# Designing a nanobody against an Asticcacaulis STAS/SEC14 domain protein

The target is a STAS/SEC14 domain-containing protein from Asticcacaulis, possibly one domain of it. The site spans helices and loops, mixing hydrophobic side chains with charged ones.

Target sequence: MRSRLIFSIDEEQKRITVRYIGDISGNEIVTELTKHLESVGDVWLYDMTFDMRRFEGFVPFEELARLAKHWATIAQGRDVGRKVAIVSNDPLVLARANAYSIEFPTRSFRIFQDMADADLWLDGELTESAAKLVS

Starting nanobody (VHH): QVQLQESGGGLVQPGGSLRLSCAASGLTGSVNFMSWYRQAPGKERELVATTLLSSDATQYADSVKGRFTISRDNAKNTVSLQMNSLKPEDTAVYYCNLEELFSNGYGTYWGQGTQVTVSS

In silico complex, binder last:
């Protein structure tokens, strides 16, 4: 399967979904992400989902720092409280979770095992779904 | 203060095997990733394999899956890369990399590299 980054945008809901496929390098991820994010107007207003379920690589800390520098230039802190969902079952992704908050301190991060729960969280409806399941 | 010591490179025939080793000292972070990268002449450096020092979680580049195995010696903060079924395309300088994650920062460290040459 060819390694790639799939970037999708919903301008009406102000959501971006980025799907990682295969062992795409951290350098290519940051390069492609930066290019796409720079092309979106008011991109700091978007919530984002990073679907890493088919990701077979990782993003080195130095590449994450490079992305953070680009993002700081684009967003200039205007993204306070915007949600970032990470979807993965990979222990290496879970172990790196604290680095996201260090490099992107204004955003709200949460990790999920499936896209449906991520979508519910972005919708503000996760609590209602949990109450239904419990009741 | 962090130091990485690599060993095990060399010359081998196609189909042969080599074992690389990387020992880390001076670690103070709570989460540590050790990785092998390689760089062939005229190419960009690429990830080969990575692992957490605290678990058995691993990842491999597609080009080496099934042929290379990364392993840890928990007592010594050492990782090894067993390279089997070597091909001329595996010829490169192999670098050990350590990433340490702290509560409020991180560090990245590189070894000096060790040459692996696969040639008839």

Numbering runs sequentially along each chain, not by an antibody scheme. The target presents Phe58 on a loop and Phe61, Leu92, Ala95, Arg96 and Ala99 on helices, along with the acidic Glu56, Asp90 and Glu103.

All structures are computed, and each effect comes from comparing predicted interfaces, not from measurement. Each variant is built on the parent sequence, the best design so far.

## 1. S35T+T50M+Q59E

Q: What is the net effect of S35T+T50M+Q59E on predicted binding?

A: A large predicted loss, with no reliable placement of the binder. In the parent, Ser35 of CDR1 grazes target Phe58 and Thr50 of CDR2 rests against it. Binder Gln59 hydrogen-bonds to the target's Asp90 and Gly57 backbone. Glutamate may be repelled by Asp90, and methionine may crowd Phe58, but neither swap is tested alone.

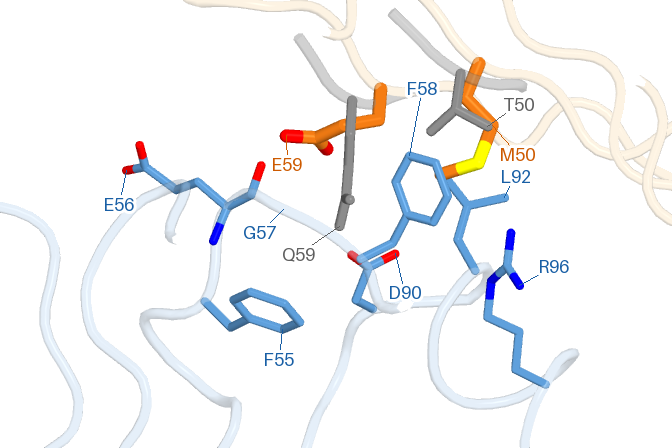
Q59E and T50M near target Glu56, Phe58 and Asp90, with old side chains gray, new ones orange and target residues blue. Here and below, any dashes link polar atoms that lie close in one sampled model; some don't hold up in repeat predictions, and the text doesn't count them.

## 2. F33L+L101R+G107A

Q: Is F33L+L101R+G107A expected to leave binding intact?

A: No, predicted binding is severely impaired, and the docking is uncertain. The parent's Phe33, in CDR1, lies against target Phe61, Leu92, Ala95 and Arg96. In CDR3, Leu101 meets target Phe61 and Ala99, while Gly107 skims Phe61. A charged arginine plausibly suits this nonpolar patch poorly, though any of the swaps could contribute.

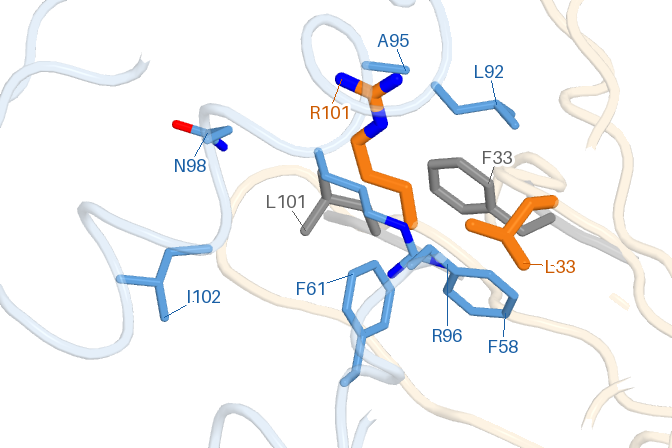
F33L and L101R overlaid on the parent's pose, near target Phe61, Leu92 and Arg96.

## 3. L52K+L101F+G105R

Q: What outcome would you predict for complex formation with L52K+L101F+G105R?

A: It is predicted to be disfavoured, and the binder sits differently. In CDR2, Leu52 contacts target Ala95, whereas Lys52 meets Phe58. Binder residue 101 moves from target Phe61 and Ala99 to Ala95. Arg105 finds no stable partner, where Gly105 brushes target Ile102. Because the whole pose changes, no single swap can be blamed.

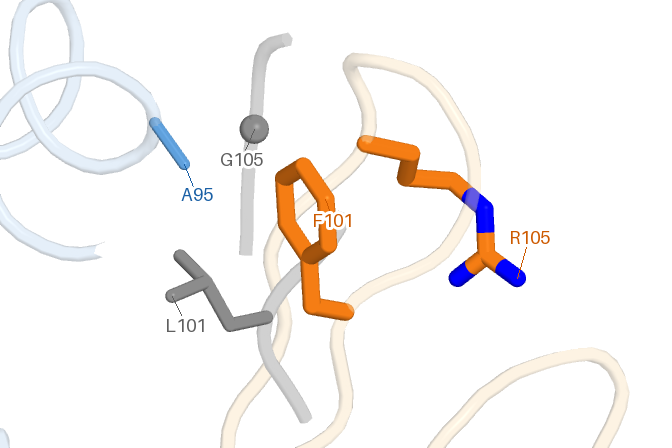
L101F and G105R with target Ala95, the parent overlaid on the new pose.

## 4. A57G+S103V+Y106L

Q: What net effect on binding is expected from A57G+S103V+Y106L?

A: A predicted gain, and all three swaps enter the parent sequence. In CDR3, Tyr106 hydrogen-bonds to the target's Glu103 and Phe61 backbone. Leu106 gives up those bonds but still touches both residues and adds target Ala99 and Ile102, suggesting that an aliphatic side chain fits this helical surface better.

Gly57 in CDR2 loosens alanine's contact with target Pro91 and Leu92, while binder Val103, like serine, only grazes target Ile102. The credit belongs to the set.

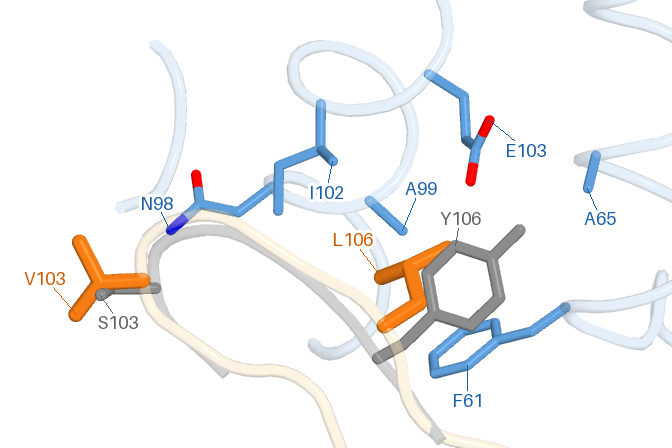
Y106L and S103V near target Phe61, Ala99, Ile102 and Glu103.

## 5. V31K+E100W+N104W

Q: Does V31K+E100W+N104W leave modelled binding intact?

A: No, modelled binding suffers greatly, and no convincing complex emerges. Val31 of CDR1 and Glu100 and Asn104 of CDR3 only brush target Ala95, Phe61 and Ile102, respectively. These peripheral positions may nevertheless lack room for a long lysine and two bulky tryptophans.

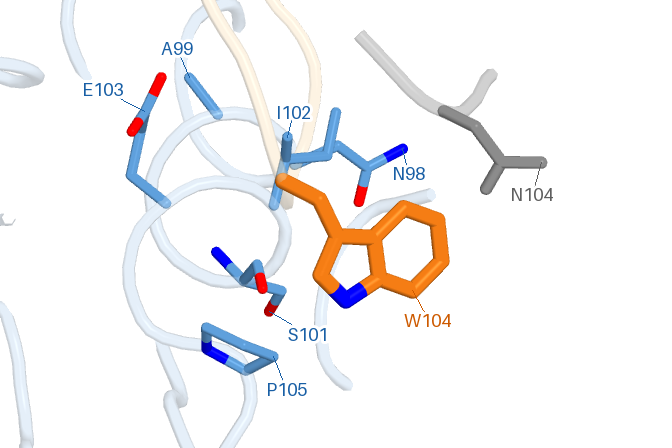
N104W overlaid on the parent's pose, near target Asn98, Ser101 and Ile102.

## 6. F33A

Q: How do you predict F33A affects complex formation?

A: It is predicted to be strongly disfavoured, leaving the binder's position unresolved. Alanine removes the ring that lies against target Phe61, Leu92, Ala95 and Arg96. This lone swap shows that binder position 33 matters, probably because a methyl group cannot cover enough of that surface.

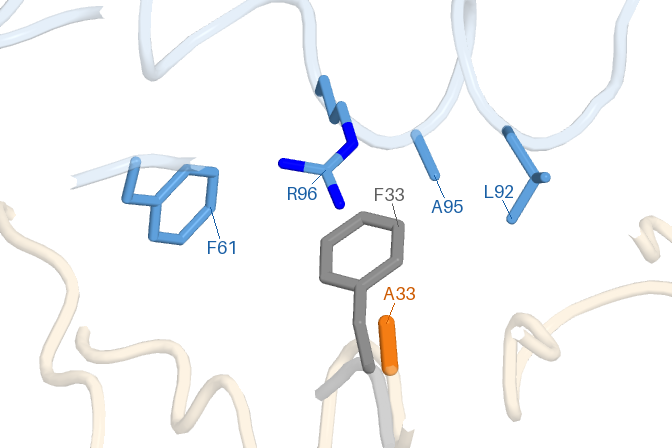
F33A overlaid on the parent's pose, near target Phe61, Leu92, Ala95 and Arg96.

## 7. F33Y+T58H+L106I

Q: What is the net effect of F33Y+T58H+L106I on computed binding?

A: A large computed loss, without a trustworthy pose. Tyr33 may push a hydroxyl into the mostly nonpolar patch that Phe33 occupies. Ile106 branches nearer the backbone than leucine and may fit target Phe61 and Ile102 less well. The parent's Thr58, in CDR2, scarcely reaches target Leu92. The three effects cannot be separated.

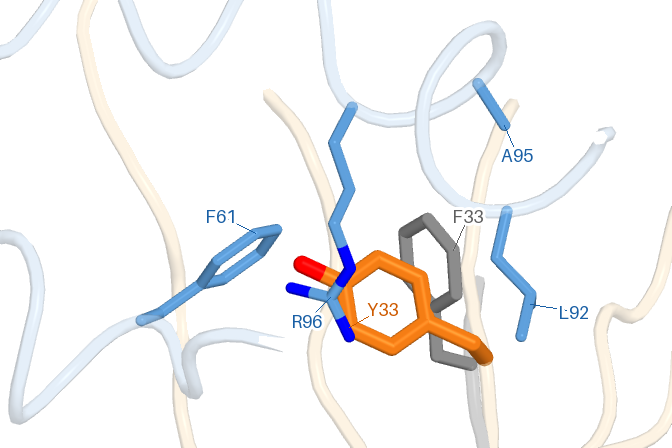
F33Y overlaid on the parent's pose, near target Phe61, Leu92, Ala95 and Arg96.

## 8. E100D+L101F+N104Q

Q: Is binding predicted to stay intact with E100D+L101F+N104Q?

A: No, it is predicted to weaken sharply. The parent's Leu101 now rests on target Asn98 and Ala99, but Phe101 only skims Ala99. Binder Asp100 loses a faint contact with target Phe61, and Gln104 still grazes target Ile102.

Elsewhere, binder Val31 gains target Ala95, but Phe33 trades target Phe61 for Phe58, and Leu106 leaves target Ile102 and Glu103. Together, the swaps appear to unseat CDR3.

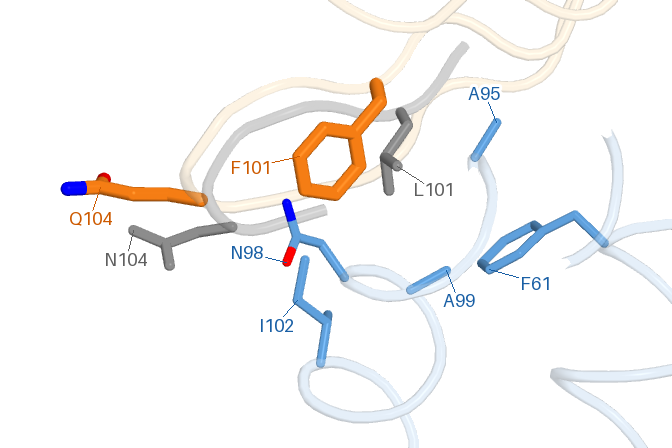
L101F and N104Q near target Asn98, Ala99 and Ile102.

## 9. T108L

Q: What do you predict for complex formation with T108L?

A: It is predicted to be disfavoured. Both side chains at this CDR3 position lie against target Glu62, so the contacts do not explain the result. A small polar threonine may simply be a better neighbour for a carboxylate.

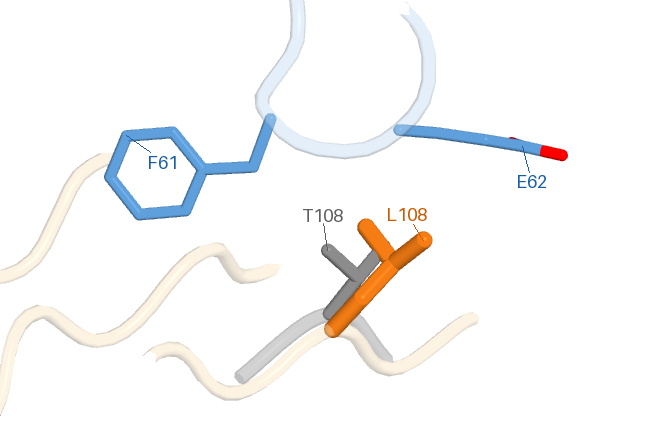
T108L near target Phe61 and Glu62.

## 10. F33D+L101M+G105S

Q: What net change in binding is expected from F33D+L101M+G105S?

A: A large predicted loss, and the binder cannot be placed with confidence. Asp33 replaces a ring lying against target Phe61 and Leu92 with a charge that is probably costly to bury, even near target Arg96. Met101 and Ser105 alter binder positions facing target Ala99 and Ile102, and may also contribute.

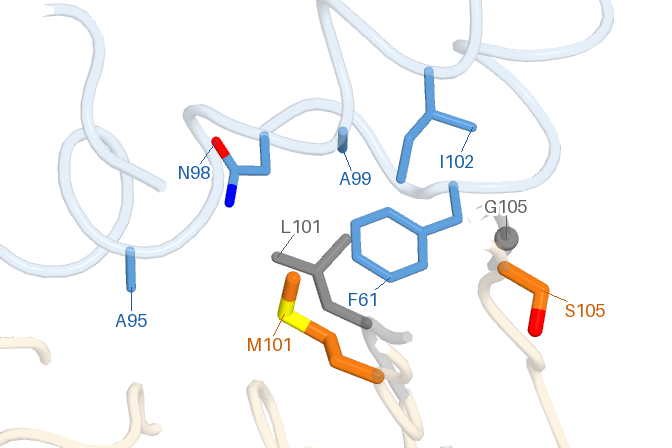
L101M and G105S overlaid on the parent's pose, near target Asn98, Ala99 and Ile102.

## 11. F33W+G57S+G107P

Q: Does F33W+G57S+G107P leave predicted binding intact?

A: No, it impairs predicted binding. Binder Trp33 keeps target Phe61, Ala95 and Arg96 but loses Leu92, which binder Ser57 now contacts. Pro107, like glycine, just skims target Phe61. In CDR2, Leu52 comes off target Leu92 and Ala95, and Gln59 shifts from target Gly57 to Phe58. The larger ring may displace CDR2, although the other swaps could too.

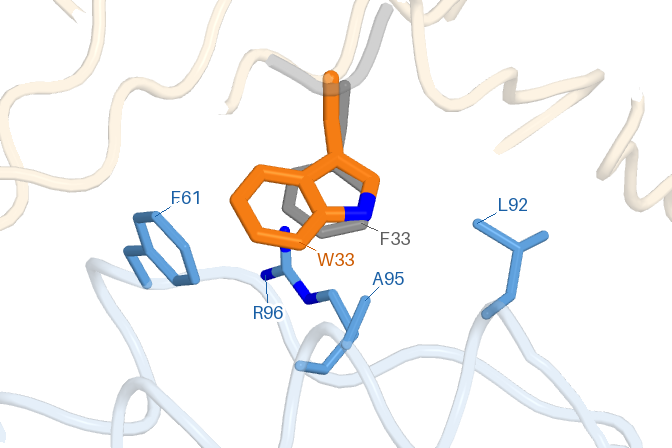
F33W near target Phe61, Leu92, Ala95 and Arg96.

## 12. F33I

Q: What outcome would you predict for complex formation with F33I?

A: It is predicted to be favoured, and Ile33 joins the parent sequence. Isoleucine keeps target Arg96, gives up Phe61, Leu92 and Ala95, and reaches Phe58. Binder Glu99 also gains target Phe58, while binder Gln59 loses its packing against target Gly57.

A compact, β-branched hydrophobe may seat Phe58 better while retaining bulk that alanine lacks. The similarly sized leucine appears only alongside other swaps, so its own effect is unknown.

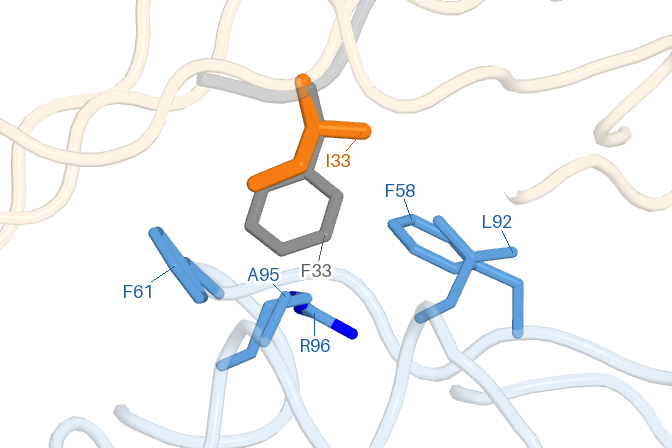
F33I near target Phe58, Phe61 and Arg96.

## 13. T58H+L101Y+L106F

Q: What is the net effect of T58H+L101Y+L106F on modelled binding?

A: A large modelled loss. Binder Tyr101 trades target Asn98 for packing and a hydrogen bond with Arg96, Phe106 loses target Ala99, and His58 still hardly meets target Leu92. Binder Ile33 gains target Leu92, and binder Tyr37 replaces Glu99 against target Pro60. Despite the new contacts, two aromatic rings may fit here less well than leucines.

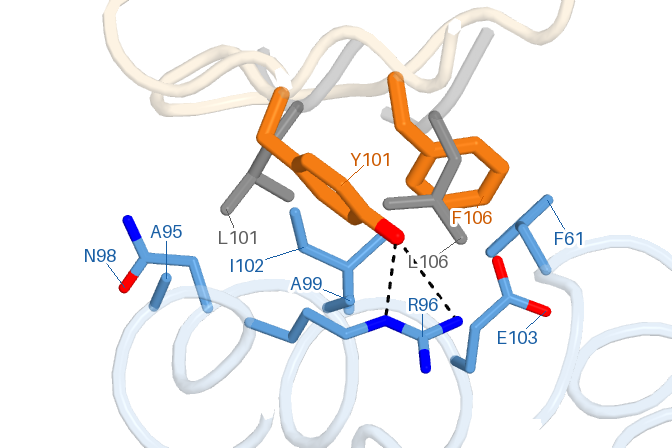
L101Y and L106F near target Phe61, Arg96, Ala99 and Ile102.

## 14. L52M

Q: Is L52M expected to leave binding intact?

A: No, predicted binding falls steeply. Met52 touches target Pro91, Leu92 and Ala95, just as the parent's leucine does. However, binder Ile33 loses target Phe58, Gln59 leaves target Glu56, and the salt bridge from framework Lys65 to Glu56 breaks. Gln59 does gain a hydrogen bond to the target's Gly57 backbone. The longer, unbranched methionine may nudge the binder away from parts of this loop.

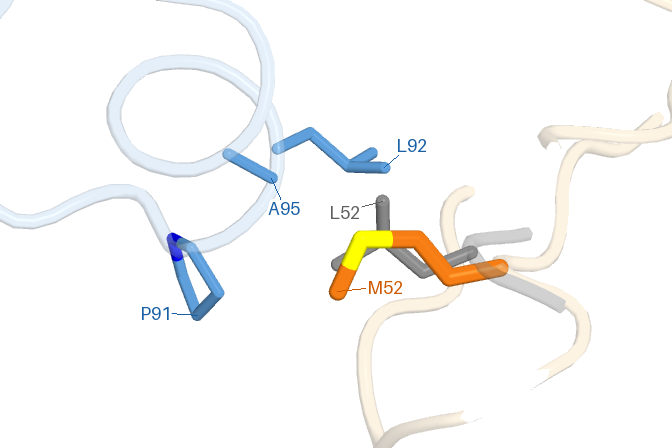
L52M near target Pro91, Leu92 and Ala95.

## 15. T50W+T58V+T108H

Q: How do you predict T50W+T58V+T108H affects complex formation?

A: It is predicted to be strongly disfavoured, with no dependable docking. In the parent, Thr50 meets target Phe58, Thr58 brushes target Leu92, and Thr108 meets target Glu62. Tryptophan may crowd Phe58, as suspected for methionine in variant 1, but neither case isolates position 50.

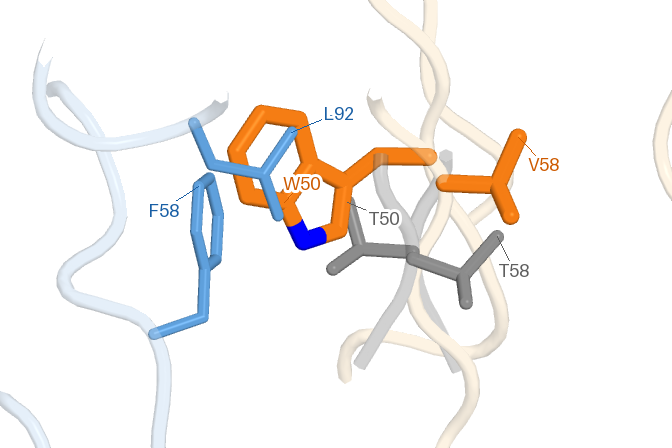
T50W and T58V near target Phe58 and Leu92.

## What this target wants from a binder

The best design is variant 12, carrying F33I+A57G+S103V+Y106L. It is predicted to bind far better than the start, with a confidently modelled interface.

Final sequence: QVQLQESGGGLVQPGGSLRLSCAASGLTGSVNIMSWYRQAPGKERELVATTLLSSDGTQYADSVKGRFTISRDNAKNTVSLQMNSLKPEDTAVYYCNLEELFVNGLGTYWGQGTQVTVSS

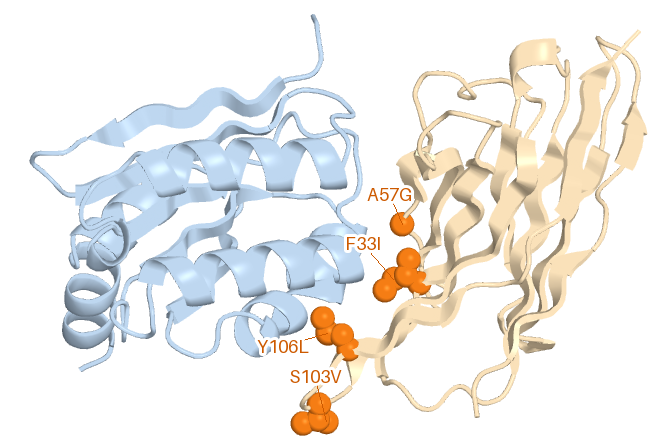
The final complex, with the target pale blue, the binder pale orange and side chains that differ from the start as orange spheres.

The predictions favour medium-sized, branched hydrophobes on the binder: Ile33 against target Phe58 and Arg96, Leu52 against Pro91, Leu92 and Ala95, Leu101 against Asn98 and Ala99, and Leu106 against Phe61, Ala99, Ile102 and Glu103. Single swaps support the choices at 33 and 52, while those at 101 and 106 rest on combined swaps.

Around these, the favoured design keeps small threonines at 50 and 108, facing target Phe58 and Glu62, and a neutral Gln59 beside target Glu56. Binder Glu99 and Lys65 form modelled salt bridges to target Arg96 and Glu56, though no variant swaps either.

The predictions argue against alanine at 33, methionine at 52 and leucine at 108. More tentatively, they disfavour charge in the hydrophobic positions, aromatic rings at 101 and 106, and extra bulk at 50 or along the edge of CDR3.